# Substitutions in a minibinder against a Burkholderiaceae core-binding (CB) domain-containing protein

Target, the CB domain-containing protein: MSGRQLHRLSALRIAKEVAPGHYADGGGLYMQIADSGERSWVFRFRLDGRLREMGLGPVSRVSLGEARKLAASYREMVRDQIDPILARREQQRRQLLDISADANVTFREAAEAFICAREPEWRNRKHVQQWGNTLKRYAYPVIGEVRVRDIDTAMIVRILQPIWTKKAETARRVRGRIKAILDAETIMGHRTGSNPARSARLYD

Starting minibinder: MSEFAEELFLLAYLLARAIKRVKNPEELINNFPDGYFGYDRSEKMKKYEKAFKKFGKSLLGKNSKEAFKDFIKKLREIEKE

The two are predicted to dock like this:
Amino acid sequence: MSGRQLHRLSALRIAKEVAPGHYADGGGLYMQIADSGERSWVFRFRLDGRLREMGLGPVSRVSLGEARKLAASYREMVRDQIDPILARREQQRRQLLDISADANVTFREAAEAFICAREPEWRNRKHVQQWGNTLKRYAYPVIGEVRVRDIDTAMIVRILQPIWTKKAETARRVRGRIKAILDAETIMGHRTGSNPARSARLYD
Amino acid sequence: MSEFAEELFLLAYLLARAIKRVKNPEELINNFPDGYFGYDRSEKMKKYEKAFKKFGKSLLGKNSKEAFKDFIKKLREIEKE
Repeated sequence: MSGRQLHRLSALRIAKEVAPGHYADGGGLYMQIADSGERSWVFRFRLDGRLREMGLGPVSRVSLGEARKLAASYREMVRDQIDPILARREQQRRQLLDISADANVTFREAAEAFICAREPEWRNRKHVQQWGNTLKRYAYPVIGEVRVRDIDTAMIVRILQPIWTKKAETARRVRGRIKAILDAETIMGHRTGSNPARSARLYD
Repeated sequence: MSEFAEELFLLAYLLARAIKRVKNPEELINNFPDGYFGYDRSEKMKKYEKAFKKFGKSLLGKNSKEAFKDFIKKLREIEKE
């Protein structure tokens, strides 16, 4: 990585360049012009013996000054043996998770989102309908409007106990579906602790 | 699907929830993929980024069921390449 000469680009040079290629600013920062004419900022670095490249955003949205700040920050990470690609991915993932978080999300809302997202993966449309109908019939009357963070084992027992012995197959499906939805919500930060659908004690 | 495809599925789910909570959903839909996918300039990563942006725009059309369906189908196509 060439790091001693910085700030080789200028607003004039950026406006002048039209040919596809990489135009160095120094310190691993480049302006890239794609074959399409699209202009973006790129940071090149070496970590663990490998030359890597990461995008910093389009020139239309990221100024030269902003690109330089990002590159300097990532150079420091590389000096500290921190992979800036992985760090950026984790930052982006965390920001999206924080925006999407809703401490008040109810079980019904979580279940509808879960089913909607999973529906194309399921090989049987009848299976999709069973998930919705089963949850609506057995789970929603007890926990549908309860915040996922507030669902406890007593509520799960209330759902399952009436059907556990007489409709054992249905009870197992209902329990499994509630468990899957609550596991997903735990991953998303909408609840903590053990999954009450796994912990519920059921008696014949 | 691969571990990467499973991560993308989770991110799509998170995006679908996030666009309901921001003032400018179009900005989020454009900016998140740029930040997340921009490290790898391969044609395959460009296809993932394009698919994800299209997914986000489809969510604005208020047909989230179809958006997820199309996105998962596209992910599977890219995975086979």

All structures and effects were computed rather than measured, with each outcome drawn from a comparison of predicted interfaces.

## Round 1: Arg21→Lys + Lys50→Glu + Lys65→Leu

In the starting binder, the first parent, Arg21 (helix 1) contacted target Ser100 and formed a salt bridge with Asp102. Binder Lys50 (helix 3) had no stable target contact, and Lys65 (helix 4) lay against target Cys116. The variant's predicted binding was indistinguishable from the parent's, and the parent was retained.

Lys21 traded the salt bridge for a hydrogen bond to the target Ala101 backbone, Leu65 added target Glu119, and Glu50 remained unengaged. Opposing effects may have cancelled.

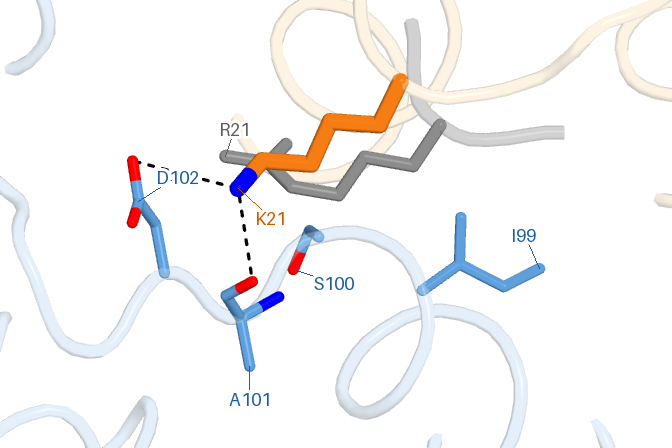
Arg21→Lys beside target Ile99 to Asp102, with the old side chain gray, the new one orange and target residues blue. In every panel, a dashed line is a polar contact in that particular model; the description keeps to bonds found in a majority of the models.

## Round 2: Ser64→Arg

Binder Ser64 (helix 4) grazed target Cys116. The substitution was neutral for predicted binding and was not kept. Arg64 found no lasting partner, suggesting that this position contributed little.

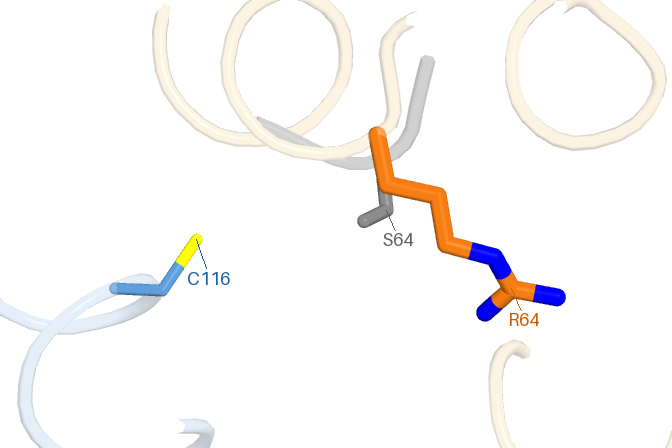
Ser64→Arg near target Cys116.

## Round 3: Arg76→Asn

Binder Arg76 (helix 4) made marginal contact with target Pro120 and Glu121. In the model, asparagine appeared neutral, and the parent stood. The shorter side chain lost these contacts, which were probably too slight to matter.

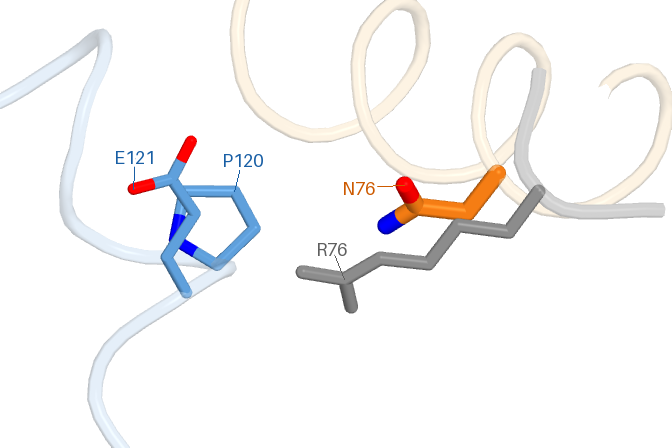
Arg76→Asn near target Pro120 and Glu121.

## Round 4: Glu6→Arg + Arg17→Phe + Asn31→Glu

On binder helix 1, Glu6 sat near the like-charged target Glu121, while Arg17 contacted target Ser100 and paired with Glu185. Binder Asn31 (helix 2) brushed target Arg61. Set against the parent, the variant showed superior predicted binding and replaced it.

Arg6 formed a salt bridge with target Glu121, Phe17 settled against target Ala103 and Val105, and Glu31 remained peripheral. Both charge pairing and nonpolar packing were plausible causes, which this round alone could not separate.

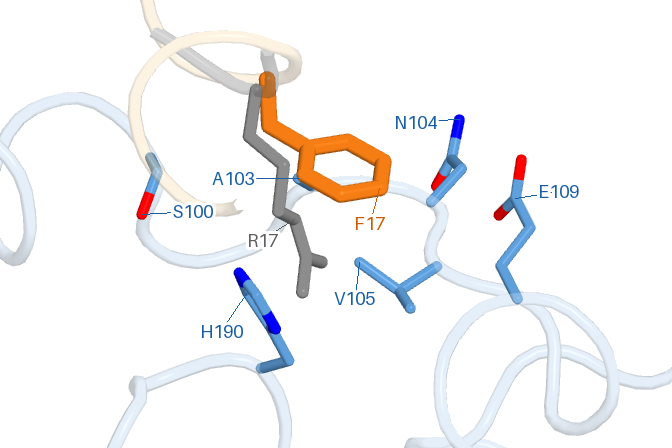
Arg17→Phe near target Ala103, Val105 and Glu109, with the old binder superposed on the new pose.

## Round 5: Lys65→Leu

Binder Lys65 now only skimmed target Glu112. Leucine helped predicted binding and was carried forward. It packed against Glu112, perhaps suiting the aliphatic part of that side chain, and binder Lys20 gained a salt bridge with target Glu109. The different parent or accompanying substitutions may explain why round 1 showed no gain.

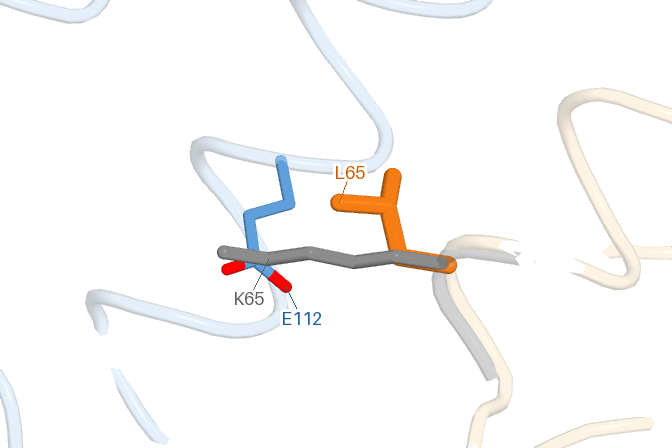
Lys65→Leu beside target Glu112, with the old binder superposed on the new pose.

## Round 6: Leu28→Ser + Phe32→His + Ile72→Phe

On binder helix 2, Leu28 lightly touched target Leu96 and Ile99, and Phe32 rested on target Gln92 and Leu96. Binder Ile72 (helix 4) contacted target Cys116 and Pro120. The combination appeared to compromise modelled binding severely and was discarded.

The variant could not be placed reliably on the target. Making two hydrophobic residues polar near target Leu96 may have been responsible, but no substitution was isolated.

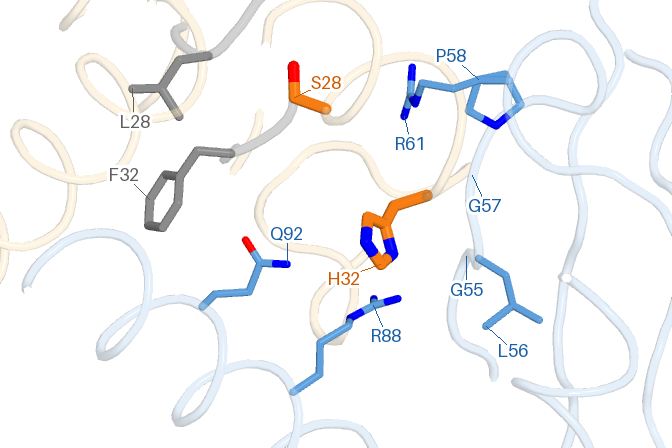
Phe32→His + Leu28→Ser near target Pro58, Arg61, Arg88 and Gln92, with the variant superposed on the earlier pose.

## Round 7: Tyr36→Val

Binder Tyr36 (helix 2) lay against target Arg89. Predicted binding of the variant was far inferior to that of the parent, which was retained. No dependable binding geometry emerged. Valine lacks the flat ring that can stack on arginine and is a poor helix former, either of which may have mattered.

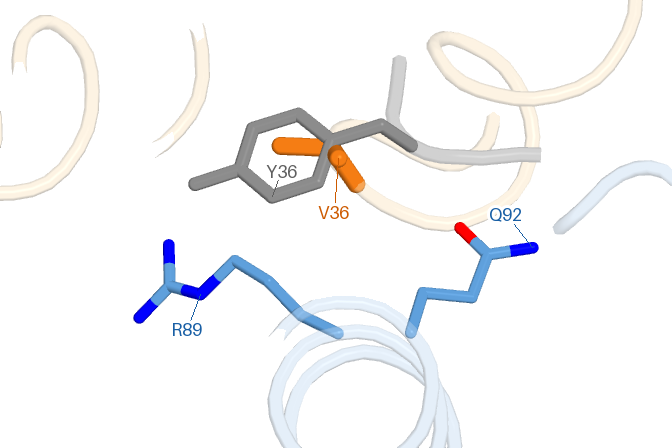
Tyr36→Val near target Arg89 and Gln92.

## Round 8: Arg76→Lys

In this parent, binder Arg76 packed against target Pro120. Lysine hurt predicted binding and was dropped. It preserved that contact, but distant salt bridges from binder Glu7 and Arg41 to target Arg93 and Glu53, respectively, disappeared. Local contacts did not explain the decline, particularly as asparagine had been tolerated earlier.

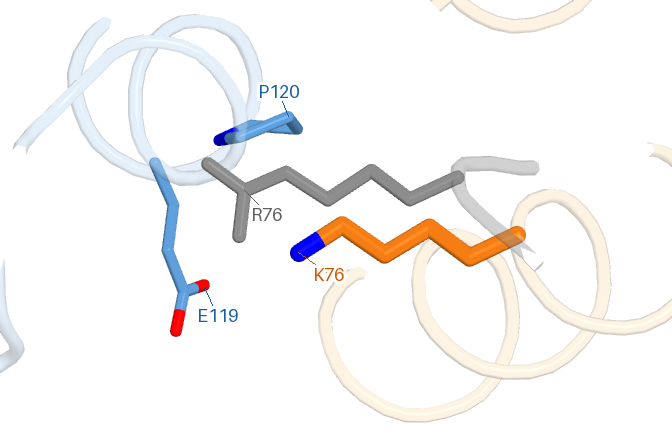
Arg76→Lys near target Glu119 and Pro120.

## Round 9: Phe17→Arg

Binder Phe17 covered target Ala103, Val105 and Glu109. In the prediction, restoring arginine appeared to weaken binding greatly, so phenylalanine stayed. Arg17 recovered its salt bridge with target Glu185 but lost the ring's contacts. This implied that the patch preferred nonpolar packing and that Phe17 had contributed in round 4.

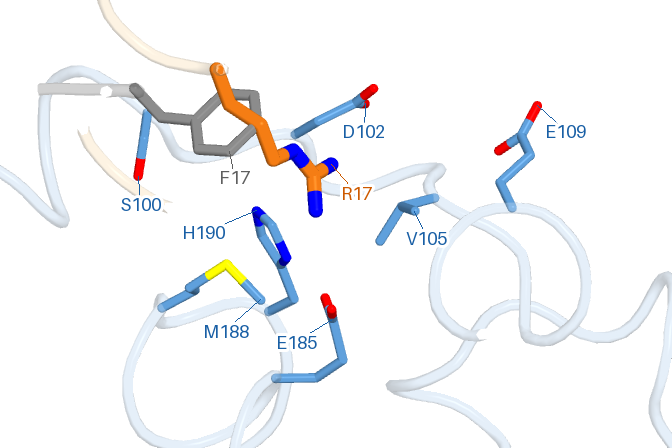
Phe17→Arg among target Val105, Glu109, Glu185 and His190.

## Round 10: Tyr39→Met

Tyr39, in a binder loop, contacted target Met54, Ile85 and Arg89. The variant was inferior to the parent in computed binding and was set aside. Met39 kept those partners, added target Arg88 and made a backbone hydrogen bond with target Gly55. These additions did not account for the decline, although binder Phe9 and Leu65 lost target Cys116 and Glu112, respectively.

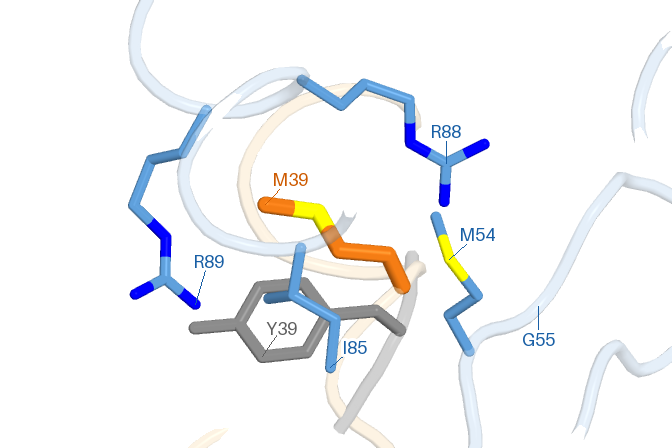
Tyr39→Met near target Met54, Gly55, Ile85, Arg88 and Arg89, with the old binder superposed on the new pose.

## Round 11: Arg21→Lys

Binder Arg21 lay along target Ile99 to Ala103, hydrogen-bonding to the backbone. Lysine helped predicted binding, and the variant became the parent. Lys21 retained only packing against target Asp102, so the contacts offered no clear reason for the gain.

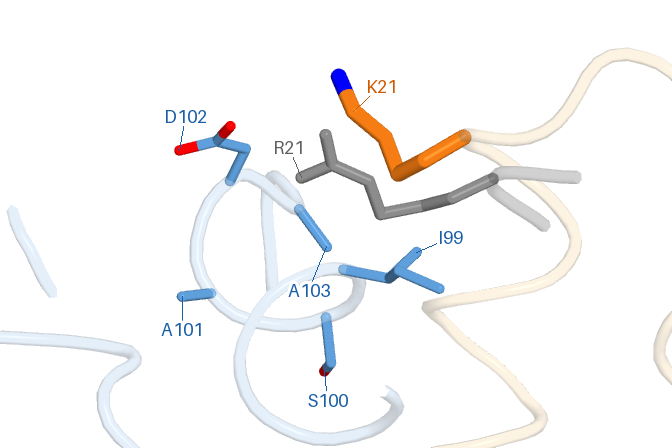
Arg21→Lys beside target Ile99 to Ala103.

## Round 12: Leu28→Phe

Binder Leu28 just reached target Leu96. Phenylalanine appeared to compromise modelled binding and was not adopted. The ring engaged target Leu96 and Ile99, but binder Leu14 lost target Ser100, and binder Tyr36 lost a backbone hydrogen bond to target Arg89. The added bulk may have shifted the surrounding interface.

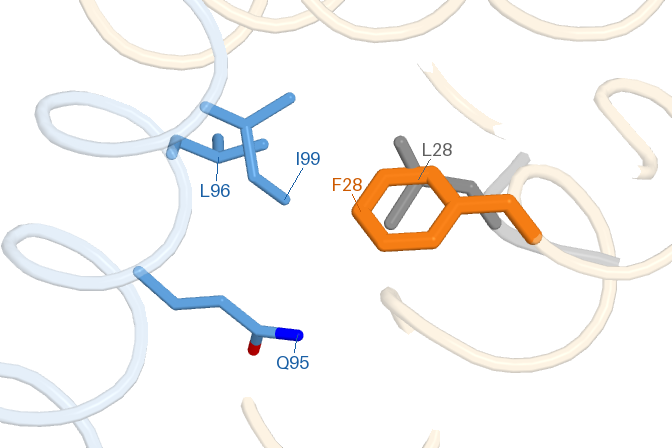
Leu28→Phe near target Gln95, Leu96 and Ile99.

## Round 13: Ala18→Arg

Binder Ala18 (helix 1) sat against target Ile99. Compared with the parent, the variant had far inferior predicted binding and was rejected. Arg18 hydrogen-bonded to the target backbone at Ile99 and Met188, while binder Leu14 and Leu15 lost target Ser100 and Leu96, respectively. A long side chain probably kept helix 1 from seating closely.

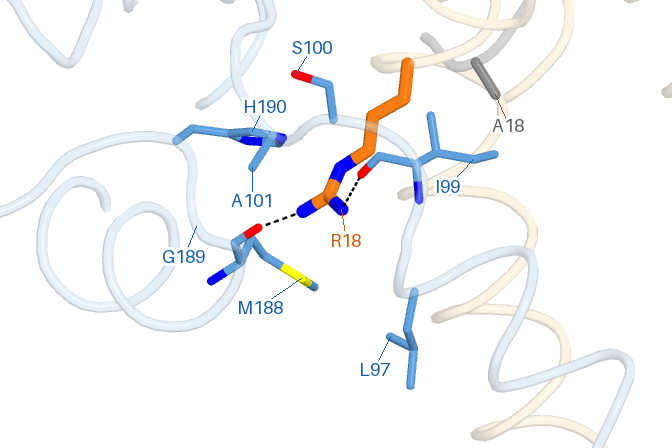
Ala18→Arg among target Ile99, Ser100, Ala101 and Met188.

## Round 14: Phe17→Arg

With Lys21 now in the parent, binder Phe17 still contacted target Ala103, Val105 and Glu109. Arginine hurt predicted binding severely and was again discarded. It touched target Ser100 and Val105, paired with Glu185 and hydrogen-bonded to His190, while binder Tyr13 lost its contact with that histidine. Even this richer polar network apparently could not replace the ring.

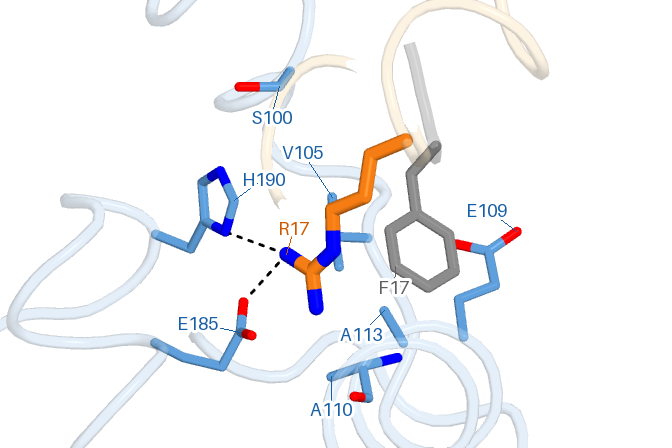
Phe17→Arg near target Val105, Glu185 and His190, with the old binder superposed on the new pose.

## Round 15: Ile72→Leu

Binder Ile72 spanned target Cys116 and Pro120. Leucine appeared neutral in the model, leaving the parent unchanged. It contacted only Cys116, suggesting some latitude for a similarly sized aliphatic residue.

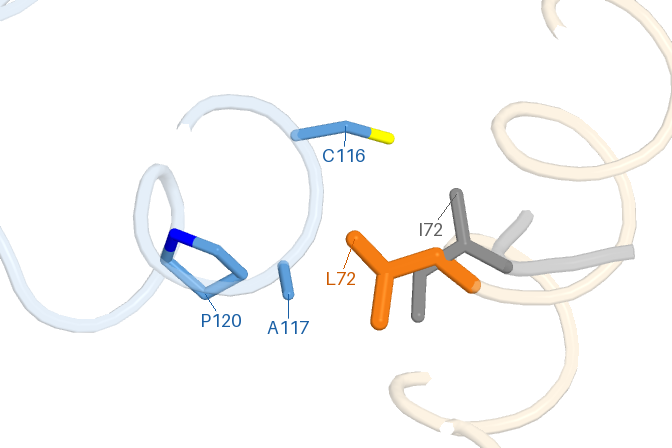
Ile72→Leu near target Cys116, Ala117 and Pro120.

## Round 16: Lys21→His

Binder Lys21 rested on target Asp102. The variant's computed binding fell far below the parent's, and lysine was kept. His21 still touched Asp102 and added packing and a hydrogen bond at target Ala103. Unlike lysine and arginine, histidine is mostly uncharged, so it may have complemented the aspartate less well.

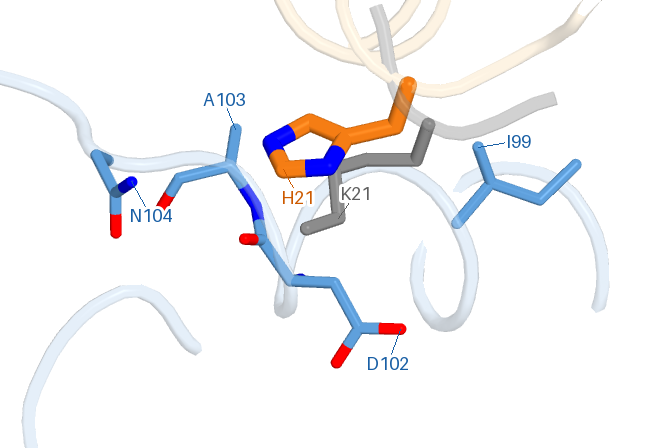
Lys21→His near target Ile99, Asp102, Ala103 and Asn104.

## Round 17: Leu10→Asn

Binder Leu10 (helix 1) contacted target Met188. Asparagine helped predicted binding and was carried forward. It kept the same partner, while binder Lys69 gained contact with target Cys116. The smaller residue may have let the helices settle differently, but its own contacts did not explain the benefit.

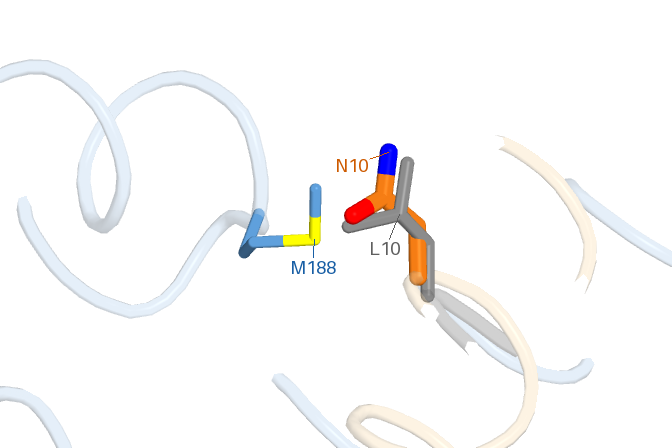
Leu10→Asn beside target Met188.

## Round 18: Arg6→Glu

Binder Arg6 formed a salt bridge with target Glu121. The reversal appeared neutral for predicted binding, and arginine remained. Glu6 made no persistent target contact, suggesting that the bridge was dispensable.

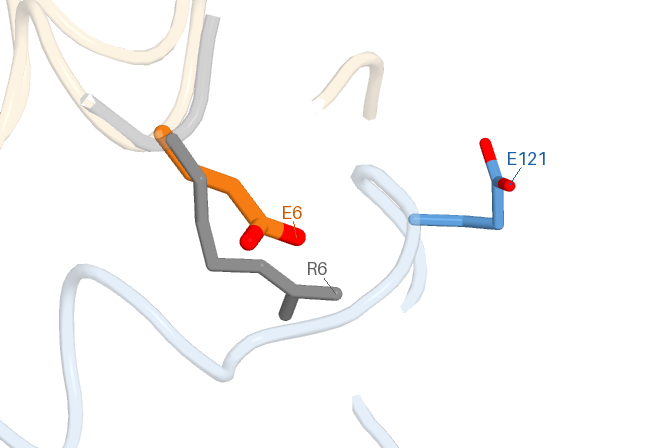
Arg6→Glu near target Glu121.

## Final design and target preferences

The best design came from round 17 and carried Glu6→Arg + Leu10→Asn + Arg17→Phe + Arg21→Lys + Asn31→Glu + Lys65→Leu. Its interface was modelled with confidence, and its predicted binding was far better than that of the starting binder.

Final sequence: MSEFARELFNLAYLLAFAIKKVKNPEELINEFPDGYFGYDRSEKMKKYEKAFKKFGKSLLGKNSLEAFKDFIKKLREIEKE

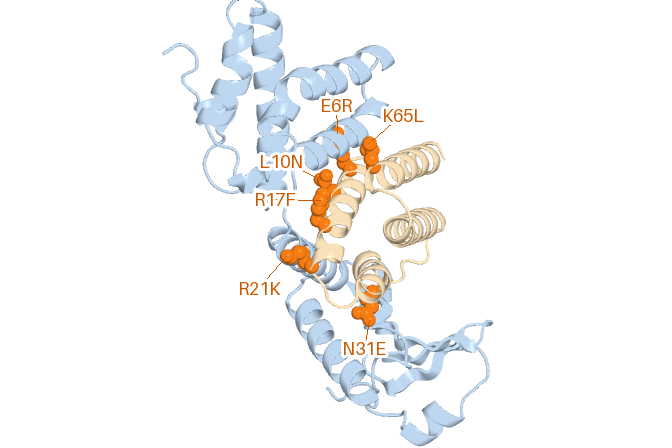
The final complex, with the target pale blue, the binder pale orange and side chains that differ from the start as orange spheres.

The predictions favored a largely hydrophobic face on binder helix 1. Leu11, Leu14 and Leu15 gathered around target Leu96, Phe9 met target Cys116 and Ala117, and Tyr13 hydrogen-bonded to target Glu185, although none of these was varied. Among the residues tested on this helix, the preferences were an aromatic ring at 17 against target Ala103 and Val105, a small side chain at 18 against Ile99, lysine at 21 beside Asp102, and asparagine over leucine at 10 beside Met188.

Elsewhere on the binder, the predictions favored tyrosines at 36 and 39 near target Arg89, leucine at 65 near target Glu112, and arginine over lysine at 76. Positions 6, 64 and 72 tolerated the single substitutions tried. They disfavored arginine at 17 or 18, histidine at 21, phenylalanine at 28, and the combination of polar residues at 28 and 32 with phenylalanine at 72. Added hydrogen bonds or salt bridges were no assurance of better predicted binding, especially when existing packing was lost.